# Shaping a minibinder for a STAS/SEC14 domain

How does a small protein hold a surface where oily side chains lie among charged ones? It must cover the nonpolar atoms without stranding polar groups away from water and without a partner. That is the problem at this site on a STAS/SEC14 domain-containing protein from Asticcacaulis.

Target sequence: MPSELFKLSVDHDLKLISMRLKGSEASAYYVDRMLAGYDGIDAPCLYDWLLDYRQFSGIIEGQDVERLAQHWRDLADGQSAGSKIAVVTDDVLTPARANAFRHLFPKDEIRTFHDLNTALVWLKHIDVGR

Starting 89-residue minibinder: MKFVKLIIDKKEFEKVINSPKDKELLKAFLKKQREELKKQGLSEEEIDRILAKLEELIGIIQKNKSLWDLLEEDGDNVIIQFVLSEENQ

In silico complex, binder last:
């Protein structure tokens, strides 16, 4: 078996939920695991999100994005001012797809990145000087 | 779009991550990575950009070691990929 097709890490001090997807299983496979991952996190809507798609060769279909977004909105209702959602990819189509689904996450800021370090800098709001 | 991959000995990288105050260790580590990038044929300017990104990533992980879990591991190595090129687009 190759490495895990889905890996979730949580940093409670940073309030960061990180997910790495690999392979090309059905879209629901990954979204089901994202949703299950939240079961073990208190108030996950207060966390920022990093999605590492660099080894992911599938597609998260719109209906599965909508499931994820609805769950996220339900969690955030009355409790969160919004989260940063970083998507790390080396695919040229992922930025356009992320933008197409932005309206499903109205309180959140979604950005795509090609490097892990630039995503982490943005998520941490690190002031690296001028 | 161009990418560069660094293949880094896992134990060597762990030592750097776990030694945030050891500036000489970091300098030696980065010097080693510079030599490896030269073997890939990158220009000095390209190498400088990649090493700046690597040093930034090291600092981030040093402050929050759980972020190690974001790195791809391959046997005894970690694999780190950076975008090389604004000039490609």
């Amino acid at each position: 078996m190759p490495s895990e097709l889905f890996k979730l890490s949580v940093d409670h001090d940073l309030k960061l939920i990180s997910m790495r997807l690999k392979g090309s299983e059905a879209s629901a496979y990954y979204v089901d695991r994202m949703l299950a991952g939240y079961d073990g996190i208190d108030a996950p809507c207060l966390y920022d999100w990093l999605l590492d798609y660099r080894q992911f060769s599938g597609i998260i279909e719109g209906q599965d994005v909508e499931r994820l977004a609805q769950h996220w909105r339900d969690l955030a209702d009355g409790q969160s001012a919004g989260s940063k959602i970083a998507v790390v990819t080396d695919d040229v189509l992922t930025p356009a797809r992320a933008n197409a689904f932005r309206h499903l996450f109205p309180k959140d800021e979604i950005r795509t990145f090609h490097d892990l370090n630039t995503a982490l800098v943005w998520l941490k709001h690190i002031d690296v000087g001028r | 779009m161009k990418f560069v991959k660094l293949i880094i000995d896992k134990k060597e990288f762990e030592k750097v991550i776990n030694s945030p105050k050891d500036k000489e260790l970091l300098k030696a580590f980065l010097k080693k990575q510079r030599e490896e990038l030269k073997k890939q044929g990158l220009s000095e300017e390209e190498i400088d950009r990649i090493l700046a990104k690597l040093e930034e990533l090291i600092g981030i992980i040093q402050k929050n070691k759980s972020l190690w879990d974001l790195l791809e591991e391959d046997g005894d190595n970690v694999i780190i990929q950076f975008v090389l090129s604004e000039e490609n687009q």

All structures and outcomes here are computed predictions, untested by experiment. Each design is built from and compared with the incumbent, the best design so far, and every replacement is in the binder.

## E55→D/N64→H

Does E55→D/N64→H weaken binding? No, it is predicted to strengthen it, and this design becomes the incumbent. Position 55, in helix 3, has no lasting target contact before or after, while loop residue H64 rests against target L14 as the asparagine does. Binder L70 loses touch with target L50. These contacts do not explain the gain.

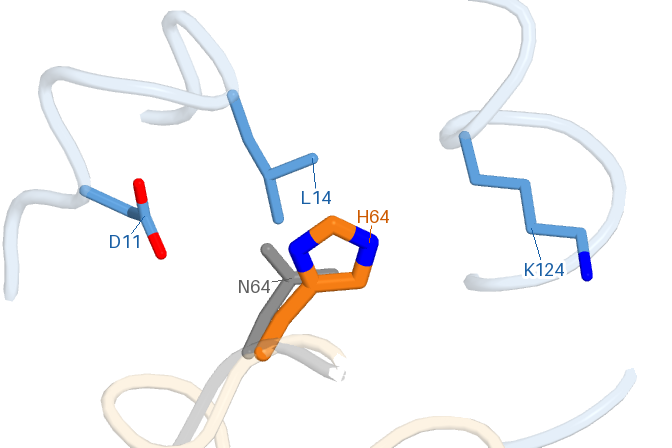
N64→H is shown with the old side chain in gray, the new one in orange, and target D11, L14 and K124 in blue. Only one of the repeated predictions is pictured each time, with dashes for its possible hydrogen bonds; the text follows the consensus of the predictions, so the two can differ.

## L71→R/F82→I

I hope you don't mind my asking, but does L71→R/F82→I loosen the binder's hold? Yes, the predicted hold is greatly reduced, and the binder cannot be reliably placed. In the incumbent, loop residue L71 makes a backbone hydrogen bond to target R20, and F82 in strand 2 lies against target D115. The new arginine may repel R20, though losing the aromatic ring could also matter.

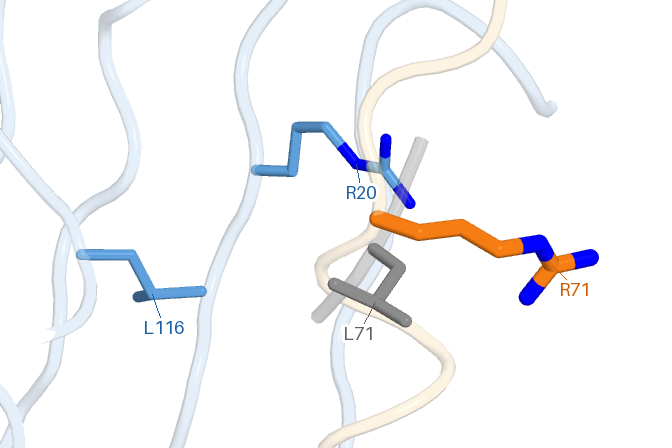
L71→R is shown with target R20 and L116.

## E56→Q/V83→D

What's the likely effect of E56→Q/V83→D? No real change is predicted, so the incumbent stays. In helix 3, Q56 preserves the hydrogen bond to target N117 and the contact with target V121, suggesting that the charge is dispensable. In strand 2, D83 fits less closely against target D115 but keeps its backbone hydrogen bond there and its contact with target H114.

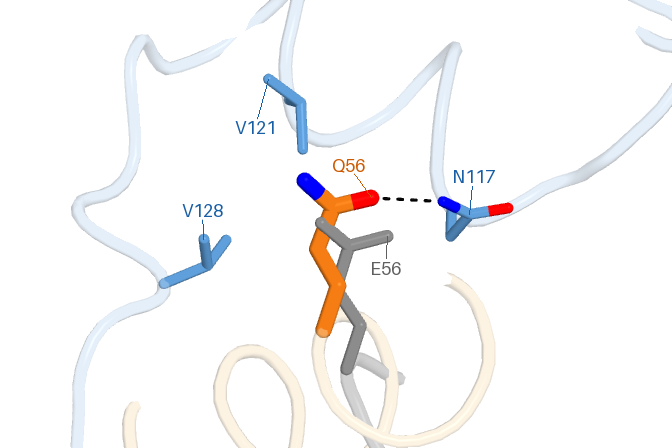
E56→Q is shown with target N117, V121 and V128.

## L71→N/F82→Y

Does L71→N/F82→Y weaken binding? Yes, in the prediction it does. N71 keeps the backbone hydrogen bond to target R20, but Y82 only grazes target D115 and N117, and binder V83 loses its backbone bond to D115. The added hydroxyl may nudge strand 2 away, although neither replacement is tried alone.

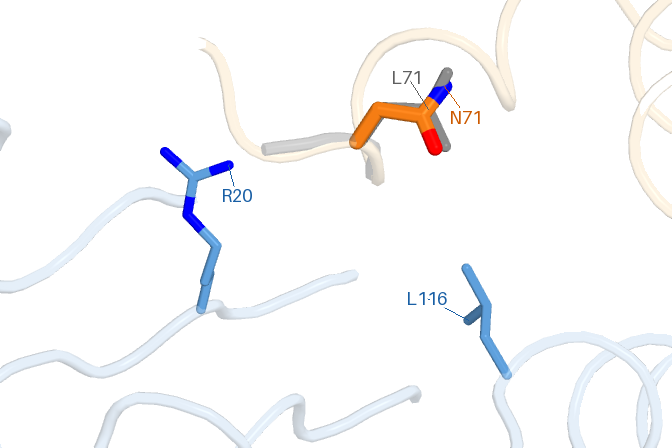
L71→N is shown with target R20 and L116.

## K53→L/L71→D

May I ask whether K53→L/L71→D reduces the hold on the target? Yes, the modelled hold falls sharply, leaving no dependable bound structure. Leucine cannot form the salt bridge that K53, in helix 3, makes with target D115. Aspartate also puts a charge at a formerly nonpolar loop position by target R20. Either could be responsible.

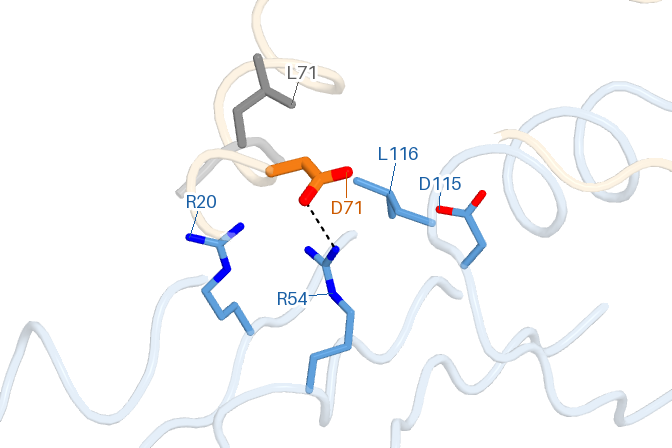
L71→D is shown with target R20, R54, D115 and L116.

## L67→A

What's the likely effect of L67→A? A large loss in predicted binding, with no convincing placement on the target. In the incumbent, L67 in helix 4 nestles against target L14 and L120. Alanine is probably too short to cover these leucines, and this lone replacement points to L67 as a hydrophobic anchor.

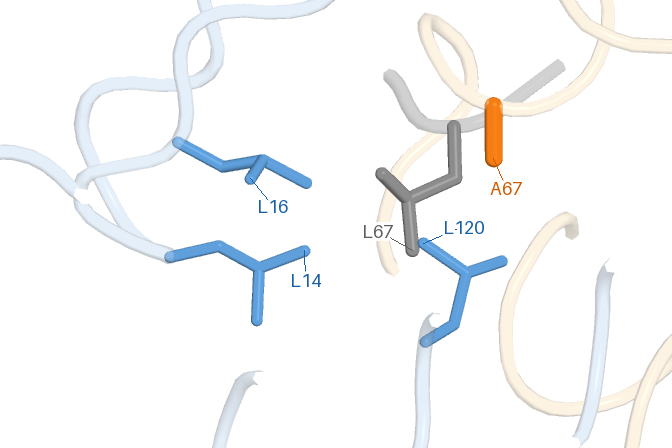
L67→A is shown with target L14, L16 and L120.

## F3→L/V83→D

Does F3→L/V83→D weaken binding? No, predicted binding looks unaffected, and the incumbent stays. In strand 1, L3 keeps the contact with target D90 and also reaches target H114, to which D83 adds a hydrogen bond. Losses elsewhere may offset this, including the salt bridge from binder E72 to target K22.

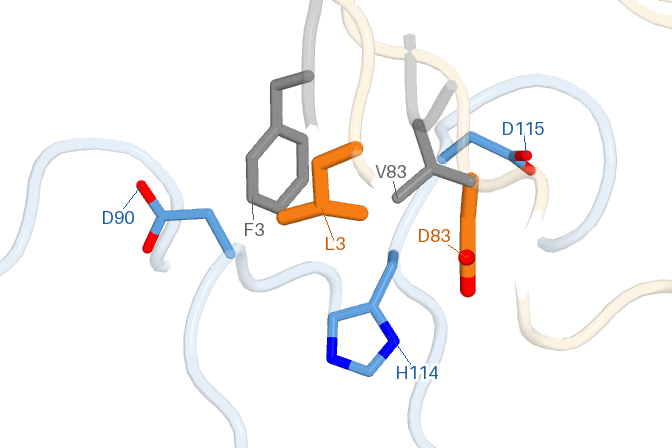
F3→L/V83→D is shown with target D90, H114 and D115.

## E72→D

If you don't mind the question, does E72→D loosen the hold? No, the predicted hold becomes firmer, and this design is the new incumbent. Either acid at this loop position forms a salt bridge with target K22 and a hydrogen bond with target Q55. The side chain is one carbon shorter, but its unchanged partners leave the gain unexplained.

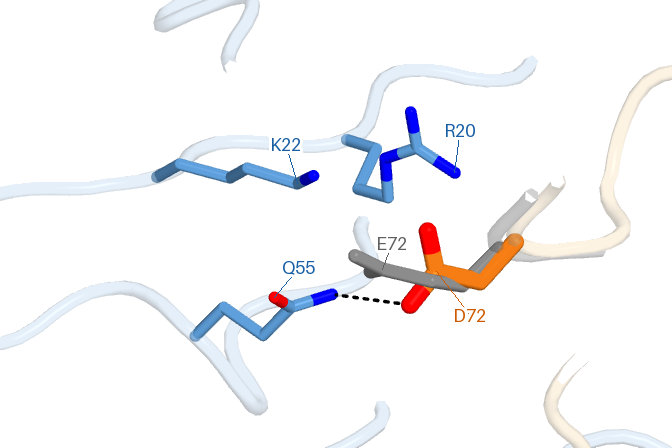
E72→D is shown with target R20, K22 and Q55.

## L67→E/L71→I

What should we expect from L67→E/L71→I? A large loss in computed binding, with no trustworthy bound arrangement. Glutamate would bring a charge against target L14 and L120, which fits the inference that position 67 needs nonpolar bulk. Isoleucine, branched close to the backbone, might also disturb the loop's hydrogen bond to target R20.

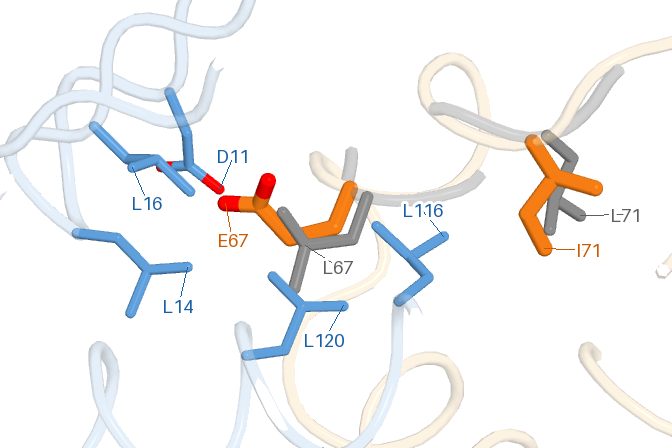
L67→E/L71→I, laid onto the earlier design's pose, is shown with target D11, L14, L16, L116 and L120.

## M1→S/Q81→E

Does M1→S/Q81→E weaken binding? Yes, it is predicted to. At the binder's tip, serine only brushes target H114, where methionine makes fuller contact. In strand 2, Q81 has a backbone hydrogen bond to target R54, whereas E81 sets a negative charge near target D90. Binder V83 also loses its contacts with target D115. Repulsion and poorer packing are both plausible causes.

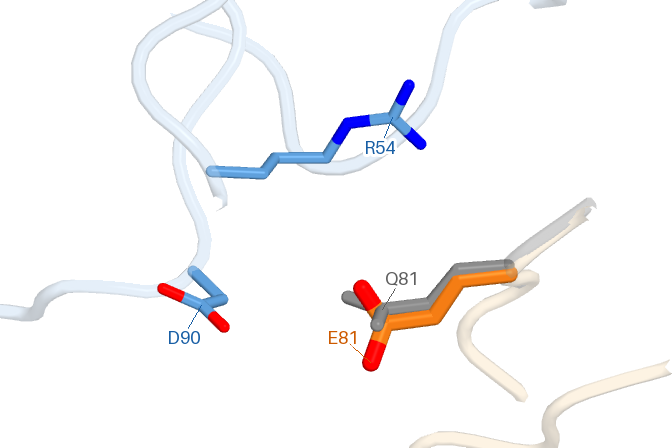
Q81→E is shown with target R54 and D90.

## F3→I/E56→F

Might I ask whether F3→I/E56→F reduces the hold? Yes, the predicted hold is far weaker, and the binder's position becomes uncertain. Phenylalanine's side chain cannot reproduce the hydrogen bond from E56 to target N117, and its bulk may crowd the site. Isoleucine may also fit target D90 less well than F3 does.

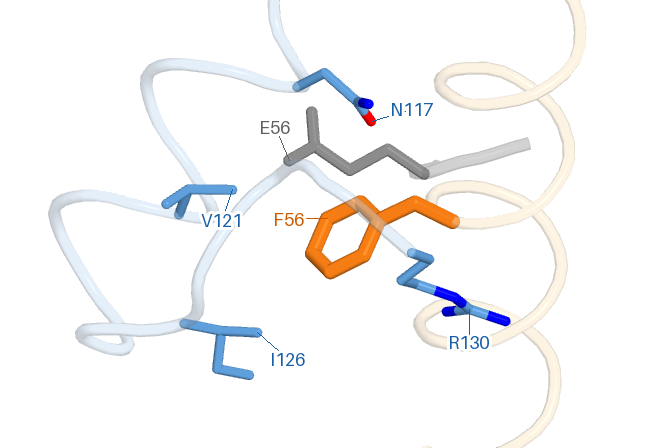
E56→F is shown with target N117, V121, I126 and R130.

## Q81→Y/V83→H

What's the likely effect of Q81→Y/V83→H? Likely no real change in modelled binding, so neither replacement is kept. The backbone hydrogen bonds to target R54 and D115 survive, and Y81 adds contact with target Q55. That may be balanced by binder M1 losing touch with target H114, and binder F82 and H83 packing less closely against D115.

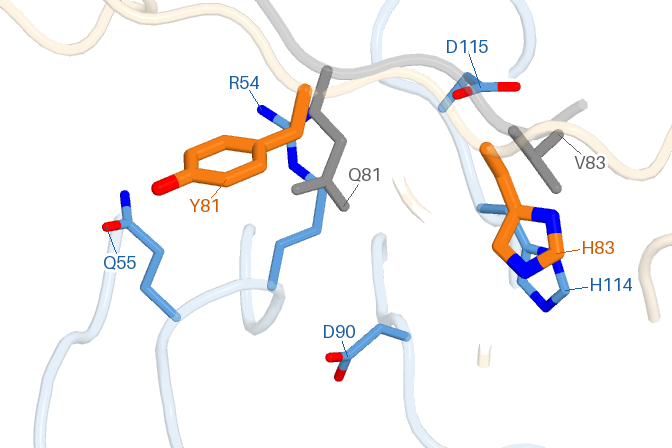
Q81→Y/V83→H is shown with target R54, Q55, D90, H114 and D115.

## E56→T/V83→D

Does E56→T/V83→D weaken binding? Yes, predicted binding drops. T56 loses the hydrogen bond to target N117 and only skims target V121, while D83 retains valine's contacts with target H114 and D115. Since V83→D also appears in two neutral designs, threonine's short reach is the likelier cause.

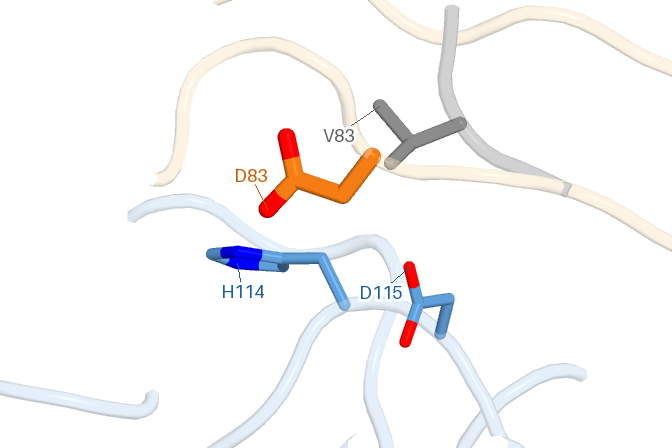
V83→D is shown with target H114 and D115.

## D72→L/V83→N

I hope you don't mind my asking, but does D72→L/V83→N reduce the hold? No, the computed hold becomes firmer, making this design the incumbent. L72 gives up the salt bridge to target K22 and the hydrogen bond to target Q55, lying instead against target R54 and Q55. N83 keeps the contact with target H114 and the backbone bond to target D115, and binder L57 now reaches target L116. Leucine may benefit from covering the carbon stems of polar side chains, but the two replacements cannot be separated.

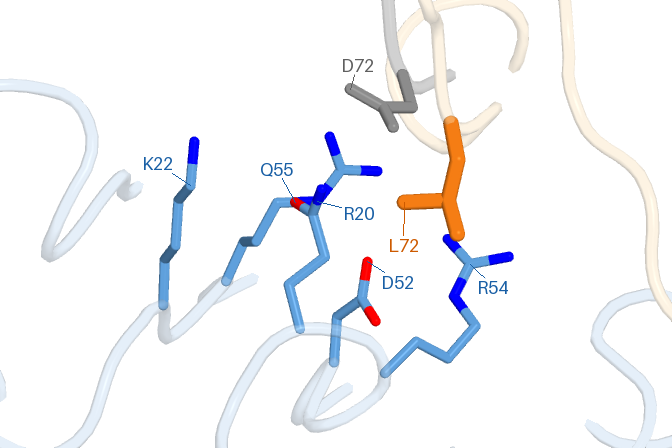
D72→L is shown with target R20, K22, D52, R54 and Q55.

## E56→Q/S66→E

What's the likely effect of E56→Q/S66→E? A steep loss in predicted binding, without a reliable complex. In the incumbent, S66 in helix 4 hydrogen-bonds to target D11, so glutamate would set one acid beside another. Because Q56 preserves the bond to target N117 in an earlier design, suspicion falls mainly on S66→E.

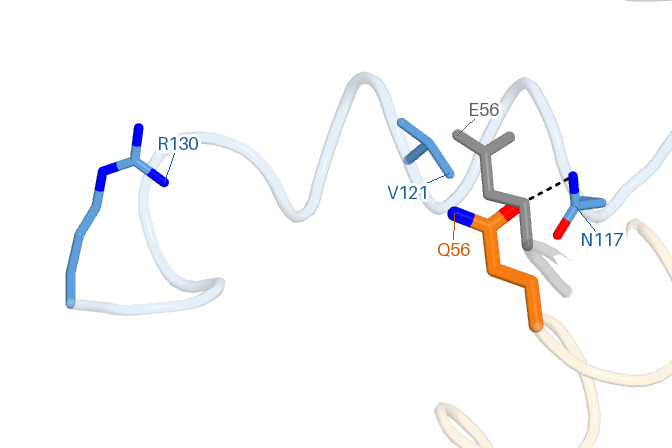
E56→Q is shown with target N117, V121 and R130.

## K53→V/G59→E

Does K53→V/G59→E weaken binding? Yes, severely in the prediction, and no clear binding position emerges. Valine removes the salt bridge to target D115, while glutamate adds bulk and charge to helix 3 where G59 just grazes target R130. Both designs lacking K53 fare very poorly, which implicates the salt bridge without isolating it.

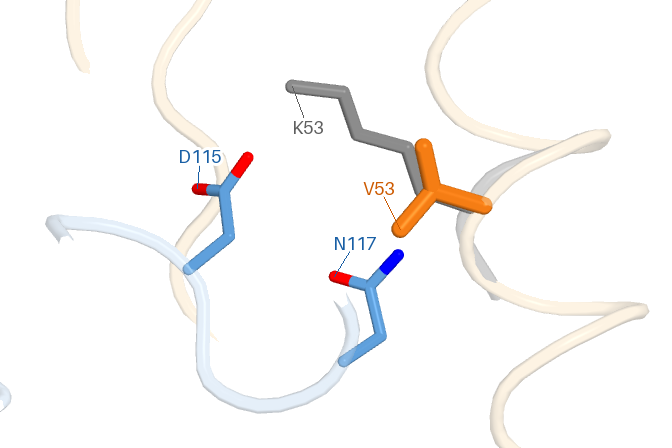
K53→V is shown with target D115 and N117.

## What does this target want from a binder?

The best design carries E55→D/N64→H/E72→L/V83→N. It is predicted to bind far better than the starting design, with a confidently modelled interface.

Its sequence: MKFVKLIIDKKEFEKVINSPKDKELLKAFLKKQREELKKQGLSEEEIDRILAKLDELIGIIQKHKSLWDLLLEDGDNVIIQFNLSEENQ

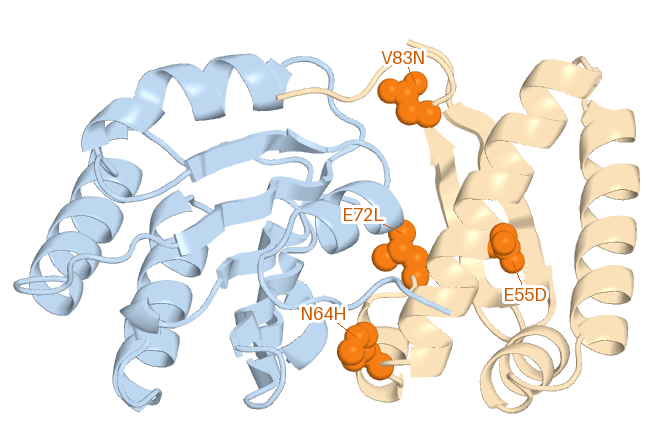
The final complex shows the target in pale blue and the binder in pale orange, with side chains that differ from the start as orange spheres.

The predictions favor a nonpolar center, with binder L57, I60, L67 and L70 together covering target L14, L50, L116 and L120. The evidence is most direct for leucine at 67.

Around that center they favor matched polar partners: binder K53 for target D115, a long hydrogen-bonding side chain at 56 for target N117, and serine at 66 for target D11. In the best design, binder D55 and K63 also form salt bridges with target R130 and D127, respectively, and binder H64 hydrogen-bonds to the backbone of D127.

Backbone hydrogen bonds tie binder positions 70 and 71 to target R20, and position 83 to target D115. Position 83 accepts varied side chains, and 72 accommodates aspartate or leucine. Binder L71 and F82 are best retained, although they are only ever replaced alongside another residue.

The predictions argue against shrinking or charging position 67, removing the lysine at 53, using a short or aromatic residue at 56, and adding acids at 66 or 81 that face target D11 or D90.